# Side chains at a nanobody interface

The target is a hemerythrin-like domain-containing protein from Rhodospirillales.

Target sequence: MEFGDQFKASWKDSFIVGDSEIDAQHRAFFDEIMAVAQALDRGEGREAVIAFYRVFYGALRVHFRDEEAMLARVAFPDIEEHHAEHQALLASVAAVEGMLLTGEGVDQWRFVVKRLFVALVEHIAGTDMRYKAHLRDFRRKLSPCPERLRRIP

Starting nanobody, numbered sequentially like the target: EVQLLESGGGLVQPGGSLRLSCAASGRTSSIRAMGWFRQAPGKGREFVATISLNIDVTYYGDSVKGRFTISRDNSKNTAYLQMNSLRAEDTAVYYCAAARALYIFPEYESFYAYWGQGTQVTVSS

In silico complex, binder last:
């Protein structure tokens, strides 16, 4: 079984938070993990992993900025705590570059990719779920429709 | 801020068991992972275990895999370390630590923002 096979169908509908742009960004990270895992299965080396890392880290910074902007627009009450987790996670991901530059082979690179995947899932399936109910309730408060016409919470 | 209070340390014979607890208080909504480190006399702190507070993900140091189990009870803001098959080399001060995220390398103590005062575990025949 190839290393990349464990990431196939790894996205789950339960990870949806309810903002279409944020959800698209979340899904794209899973695609990026799959792509680098498949590159390692093809025997691509350190340059592929470094290229993946730089794209992934840059995208993560943009994603956290966009997510926090969305949370501010909906007045999410715990946005300061969410921001603090984002900063802690960014610092952890930034440390990965040194490991990749000094890594000694494909087993080390696969290890790093797996660790990034677990951290990604923990953040999306755990922390981001904390604002899911708030987004649903925010949309309900803005609905002008009579209650008998509401079909979705 | 977050405060961490360890309990459950003590003296135990080789082959025995202990259960450590770490209760978090204060701004506990700001932490995402809790774990344990230990420091034997004259040595640096060694990673023991960490657990995600959000999903079922755990990490263990190589020296304790198969013998120690980390768990949590979020309703009590508490993490537990069940230590079985204890050996003399497990003798150390055990520190609870908490982090703002589940780090990619949770074995690095520099990523933990909050620390307890420690509880002594002594394994002696």

All structures and binding outcomes here are computational predictions, and none has been measured.

## The binding loops and the target's helices

The first mutant combines S29H in the binder's CDR1 with A101M in CDR3, and is predicted to associate far less readily than the starting design, our baseline. S29 hydrogen-bonds to target E81, and A101 rests against target E85 and L89. Larger side chains may crowd these sites, but the mutant has no reliable pose to show this.

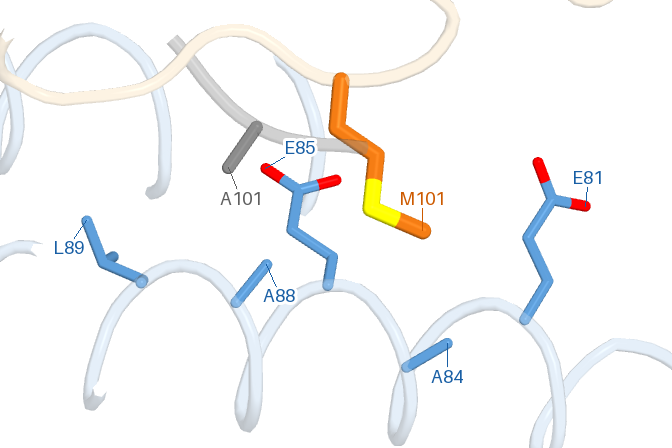
A101M near target E85, A88 and L89, with the old side chain gray, the new one orange and target residues blue. These views use one predicted model apiece and draw its polar contacts as dashes; the discussion ignores those that don't recur across predictions.

After I55V in CDR2 and E107L in CDR3, predicted binding deteriorates sharply. I55 lies against target E122 and A125, while E107 forms a salt bridge with target R115. Valine offers less surface and leucine cannot pair with a charge. With no dependable placement, either loss could be responsible.

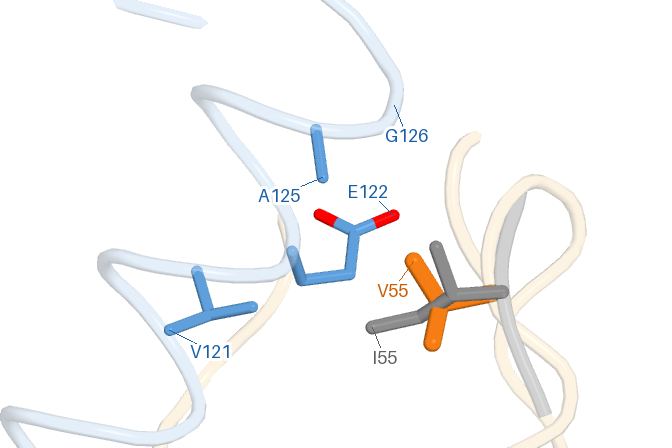
I55V, laid onto the baseline's pose, near target V121, E122 and A125.

## CDR3 and the patch around target V96

I55V with I104Y likely makes a much poorer binder. I104 nestles among target V93, V96, R115 and L116, and its backbone hydrogen-bonds to S92 and R115. A tyrosine ring may be too bulky here, though the pose is uncertain and I55V is also present.

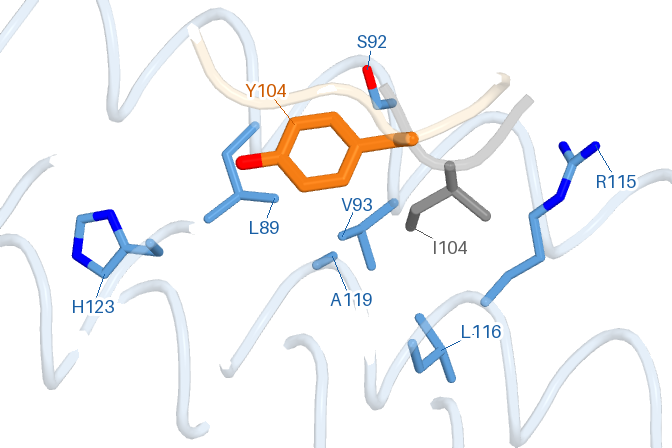
I104Y among target S92, V93, R115 and L116.

With S29L and I104K in place, predicted binding falls steeply. Leucine cannot make the serine's side-chain hydrogen bond to target E81. Lysine would bring positive charge into a largely nonpolar patch beside target R115, a plausible cost, although no convincing complex emerges.

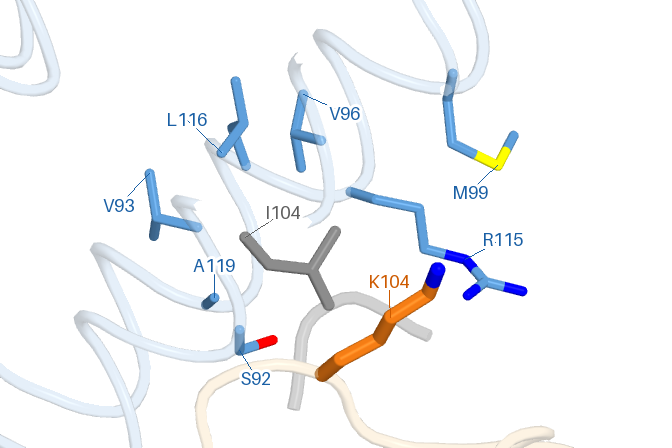
I104K, laid onto the baseline's pose, near target V96, R115 and L116.

For A101T with I104V, predicted affinity goes up. T101 keeps the alanine's contacts, reaches target A88 and adds a hydrogen bond to E85. V104 retains the isoleucine's packing and backbone bonds and also presses against target S92. Meanwhile, binder R32 loses its salt bridge and packing with target E85, and binder N54 its bond to T127. Compact, branched side chains seem to suit both sites, though we cannot divide the credit. Both changes enter the baseline.

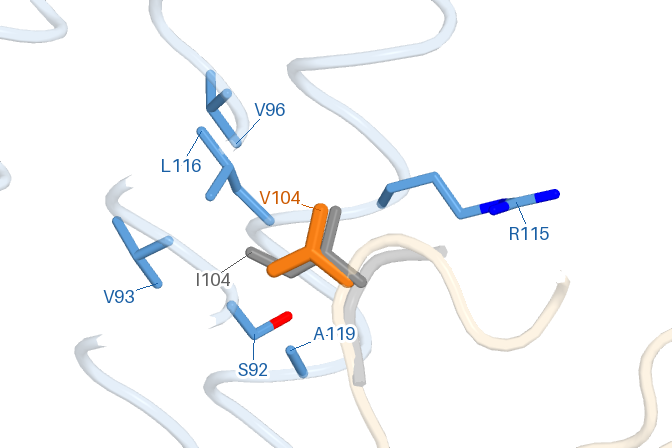
I104V among target S92, V93, V96, R115 and L116.

## The surfaces near target R130 and M99

The outlook for binding with S29F and N54Y is strongly negative. S29 now only grazes target E81 and R130, whereas N54 in CDR2 hydrogen-bonds to E122 and sits against G126. Replacing that small polar group with a ring may be costly, but the model cannot place this mutant with confidence.

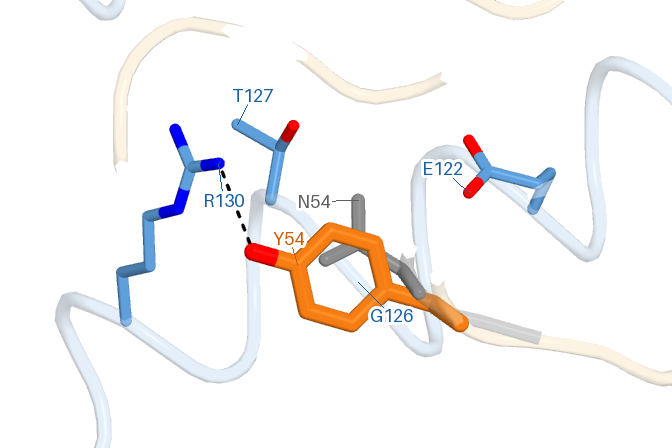
N54Y near target E122, G126 and R130.

The mutant carrying Y59L in CDR2 and F105Y in CDR3 is expected to associate much less readily. Y59 leans on target R115, and F105 covers target A95, V96 and M99. One change removes a ring from an arginine, and the other brings a hydroxyl to a greasy surface. Without a trustworthy pose, both remain suspects.

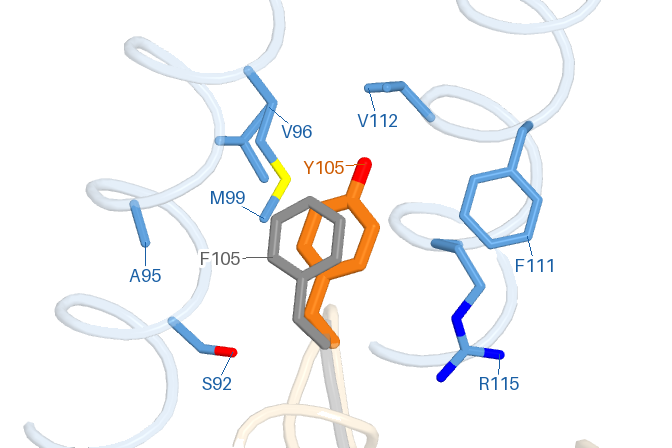
F105Y near target A95, V96 and M99.

Modelled binding worsens after F105L alone. Leucine touches the same target residues, but binder T101 loses its bond and packing with target E85, and binder R32 its bond to T127. The phenyl ring may help seat the binder in a way that leucine cannot.

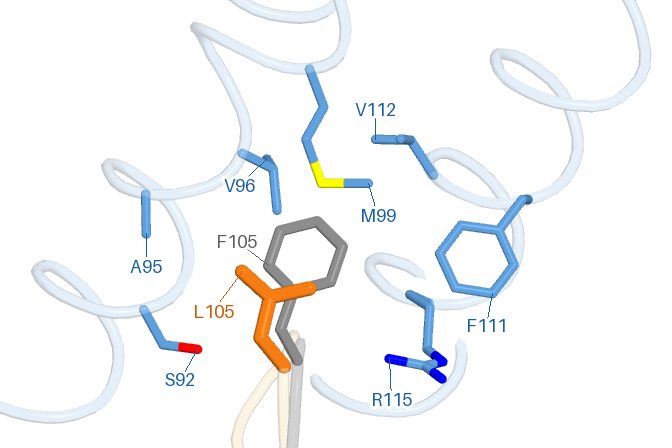
F105L beside target A95, V96 and M99.

R32S in CDR1 likely gives a better binder. R32 hydrogen-bonds to target T127 but lies against R130, bringing two positive charges together. Serine keeps the T127 bond and adds one to R130. The backbone of binder I31 also bonds to R130, and binder R27 gains a salt bridge with target E81. Relieving repulsion probably lets the loop settle, and S32 joins the baseline.

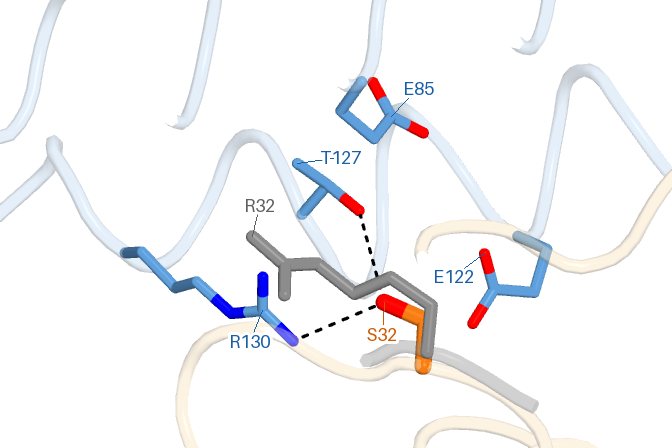
R32S near target T127 and R130.

Combining N54Y with F105L makes predicted binding drop a long way. Y54 stays against target G126 and gains packing and a hydrogen bond with R130, but gives up the bond to E122. L105 again keeps the phenylalanine's partners. Since F105L was already unfavorable alone, the tyrosine's share is uncertain. New contacts need not repay lost ones.

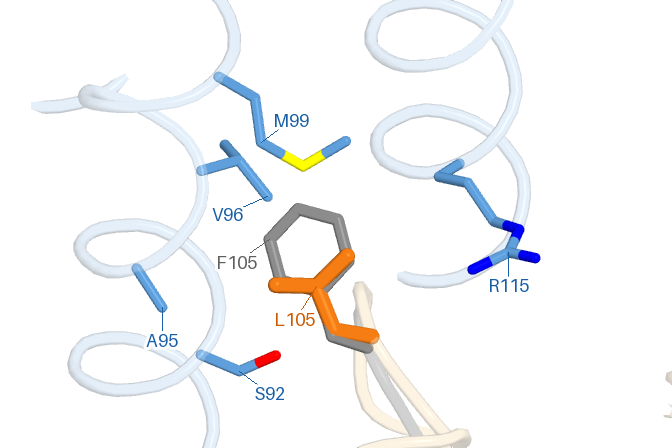
F105L against target A95, V96 and M99.

## CDR1 and the flanks of the interface

With S29F and the binder's CDR3 change F111L, predicted affinity is down. F29 preserves the backbone bond to target R130 and adds packing on D78, E81 and R130. L111 still touches target S92 but no longer reaches A91, and binder F105 slips off target A95. Thinner CDR3 packing may outweigh the additions in CDR1.

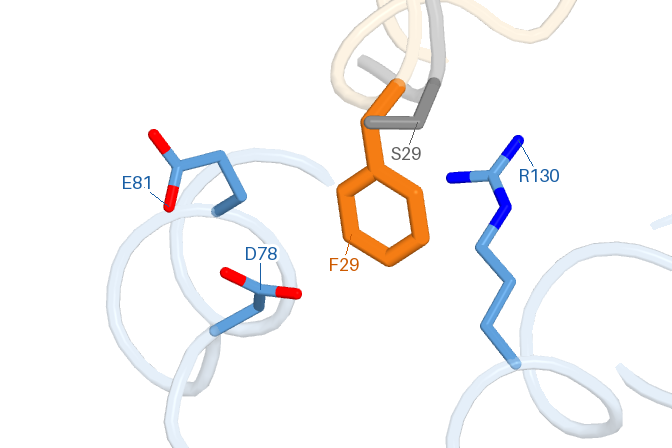
S29F near target D78, E81 and R130.

Pairing S29F with Y103P in CDR3 gives a positive binding outlook. F29 rests on target E81 and keeps the backbone bond to R130. Y103 lay against target A88 and S92, whereas proline only brushes S92. Binder R27 and N54 gain packing on target E81 and E122 respectively, while binder S32 loses its R130 bond. Proline might stiffen the loop helpfully, but the contacts leave the gain unexplained. Both changes are carried forward.

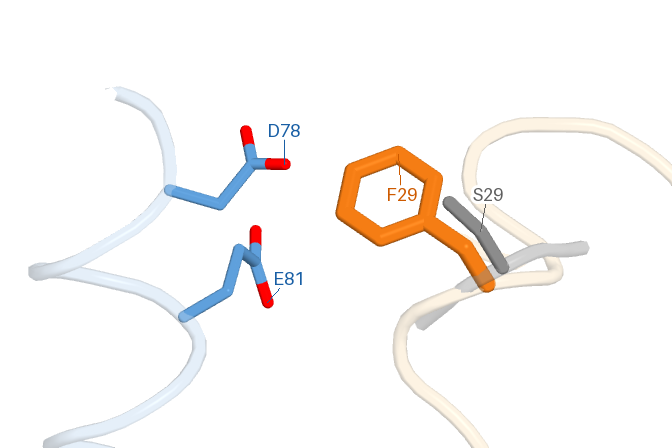
S29F beside target D78 and E81.

The mutant with Y59M and E107Y is predicted to associate less readily than this baseline. M59 leaves target R115 for the target's F111. Y107 forfeits the salt bridge to R115 and only skims the target's M99 and F111. Other CDR3 residues pick up contacts with R115, but these apparently do not replace the ring and the opposite charge.

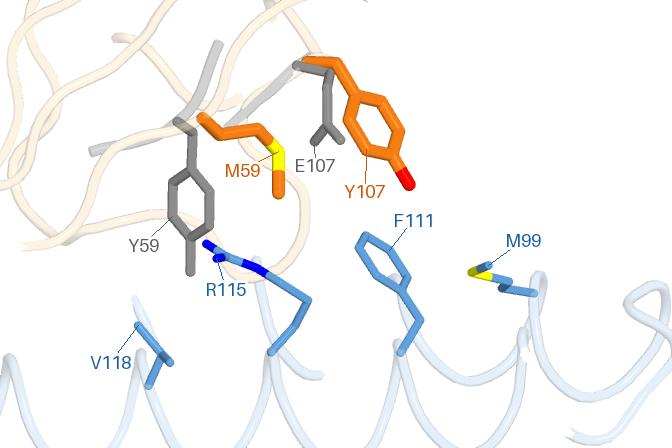
Y59M and E107Y near target M99, F111 and R115.

## CDR3 position 104 and CDR1 position 27

After V104G, computed binding deteriorates severely, and no credible pose remains. Glycine removes the side chain that fills the space among target V93, V96 and L116. Its flexibility may also loosen the backbone bonds to target S92 and R115.

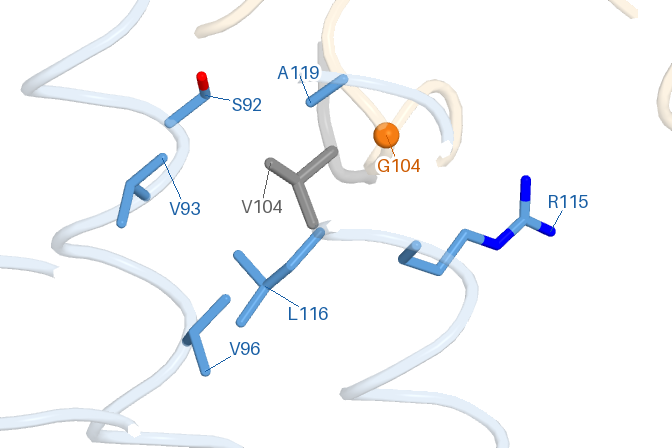
V104G among target S92, V93, V96, R115 and L116.

R27G in CDR1 is likely on par with the baseline. The arginine's salt bridge and packing with target E81 disappear, and glycine makes no lasting contact. This pairing therefore seems to contribute little. The baseline keeps R27.

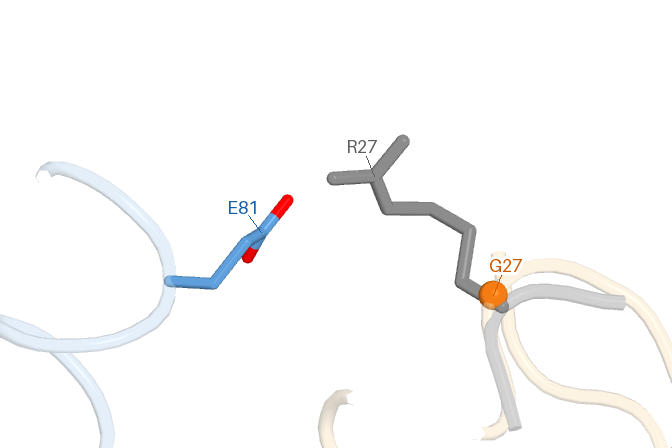
R27G near target E81.

## What the target wants from a binder

The best design carries S29F, R32S, A101T, Y103P and I104V, and is predicted to bind far better than the start.

Final sequence: EVQLLESGGGLVQPGGSLRLSCAASGRTFSISAMGWFRQAPGKGREFVATISLNIDVTYYGDSVKGRFTISRDNSKNTAYLQMNSLRAEDTAVYYCAAARTLPVFPEYESFYAYWGQGTQVTVSS

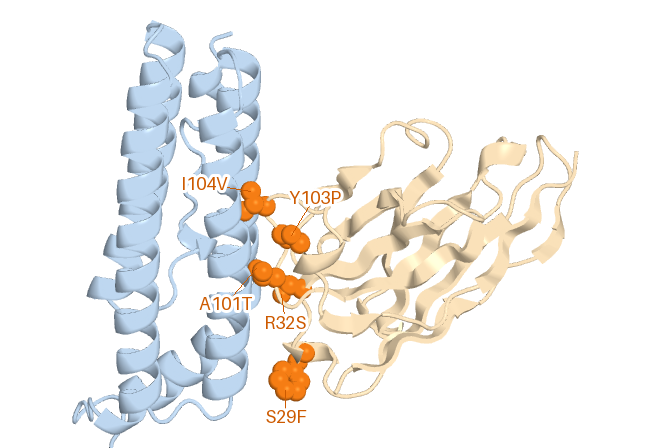
The final complex, with the target pale blue, the binder pale orange and side chains that differ from the start as orange spheres.

The predictions favor an interface anchored by CDR3. Binder position 104 wants a branched, nonpolar side chain against target V93, V96 and L116, with backbone bonds to S92 and R115. Position 105 prefers phenylalanine over leucine on target A95, V96 and M99. Near target T127 and R130, position 32 does better small, polar and uncharged.

With less certainty, because they were changed only in pairs, the predictions favor threonine at 101, proline at 103, asparagine at 54 facing target E122, the binder's F111 on target S92, and Y59 and E107 alongside target R115. Phenylalanine at 29 is accommodated, though its outcome varies with the accompanying change, and R27 appears dispensable.

The models argue against glycine at 104 and positive charge at 32 and, more tentatively, against bulk or charge at 104, a ring at 54 and removing the negative charge at 107.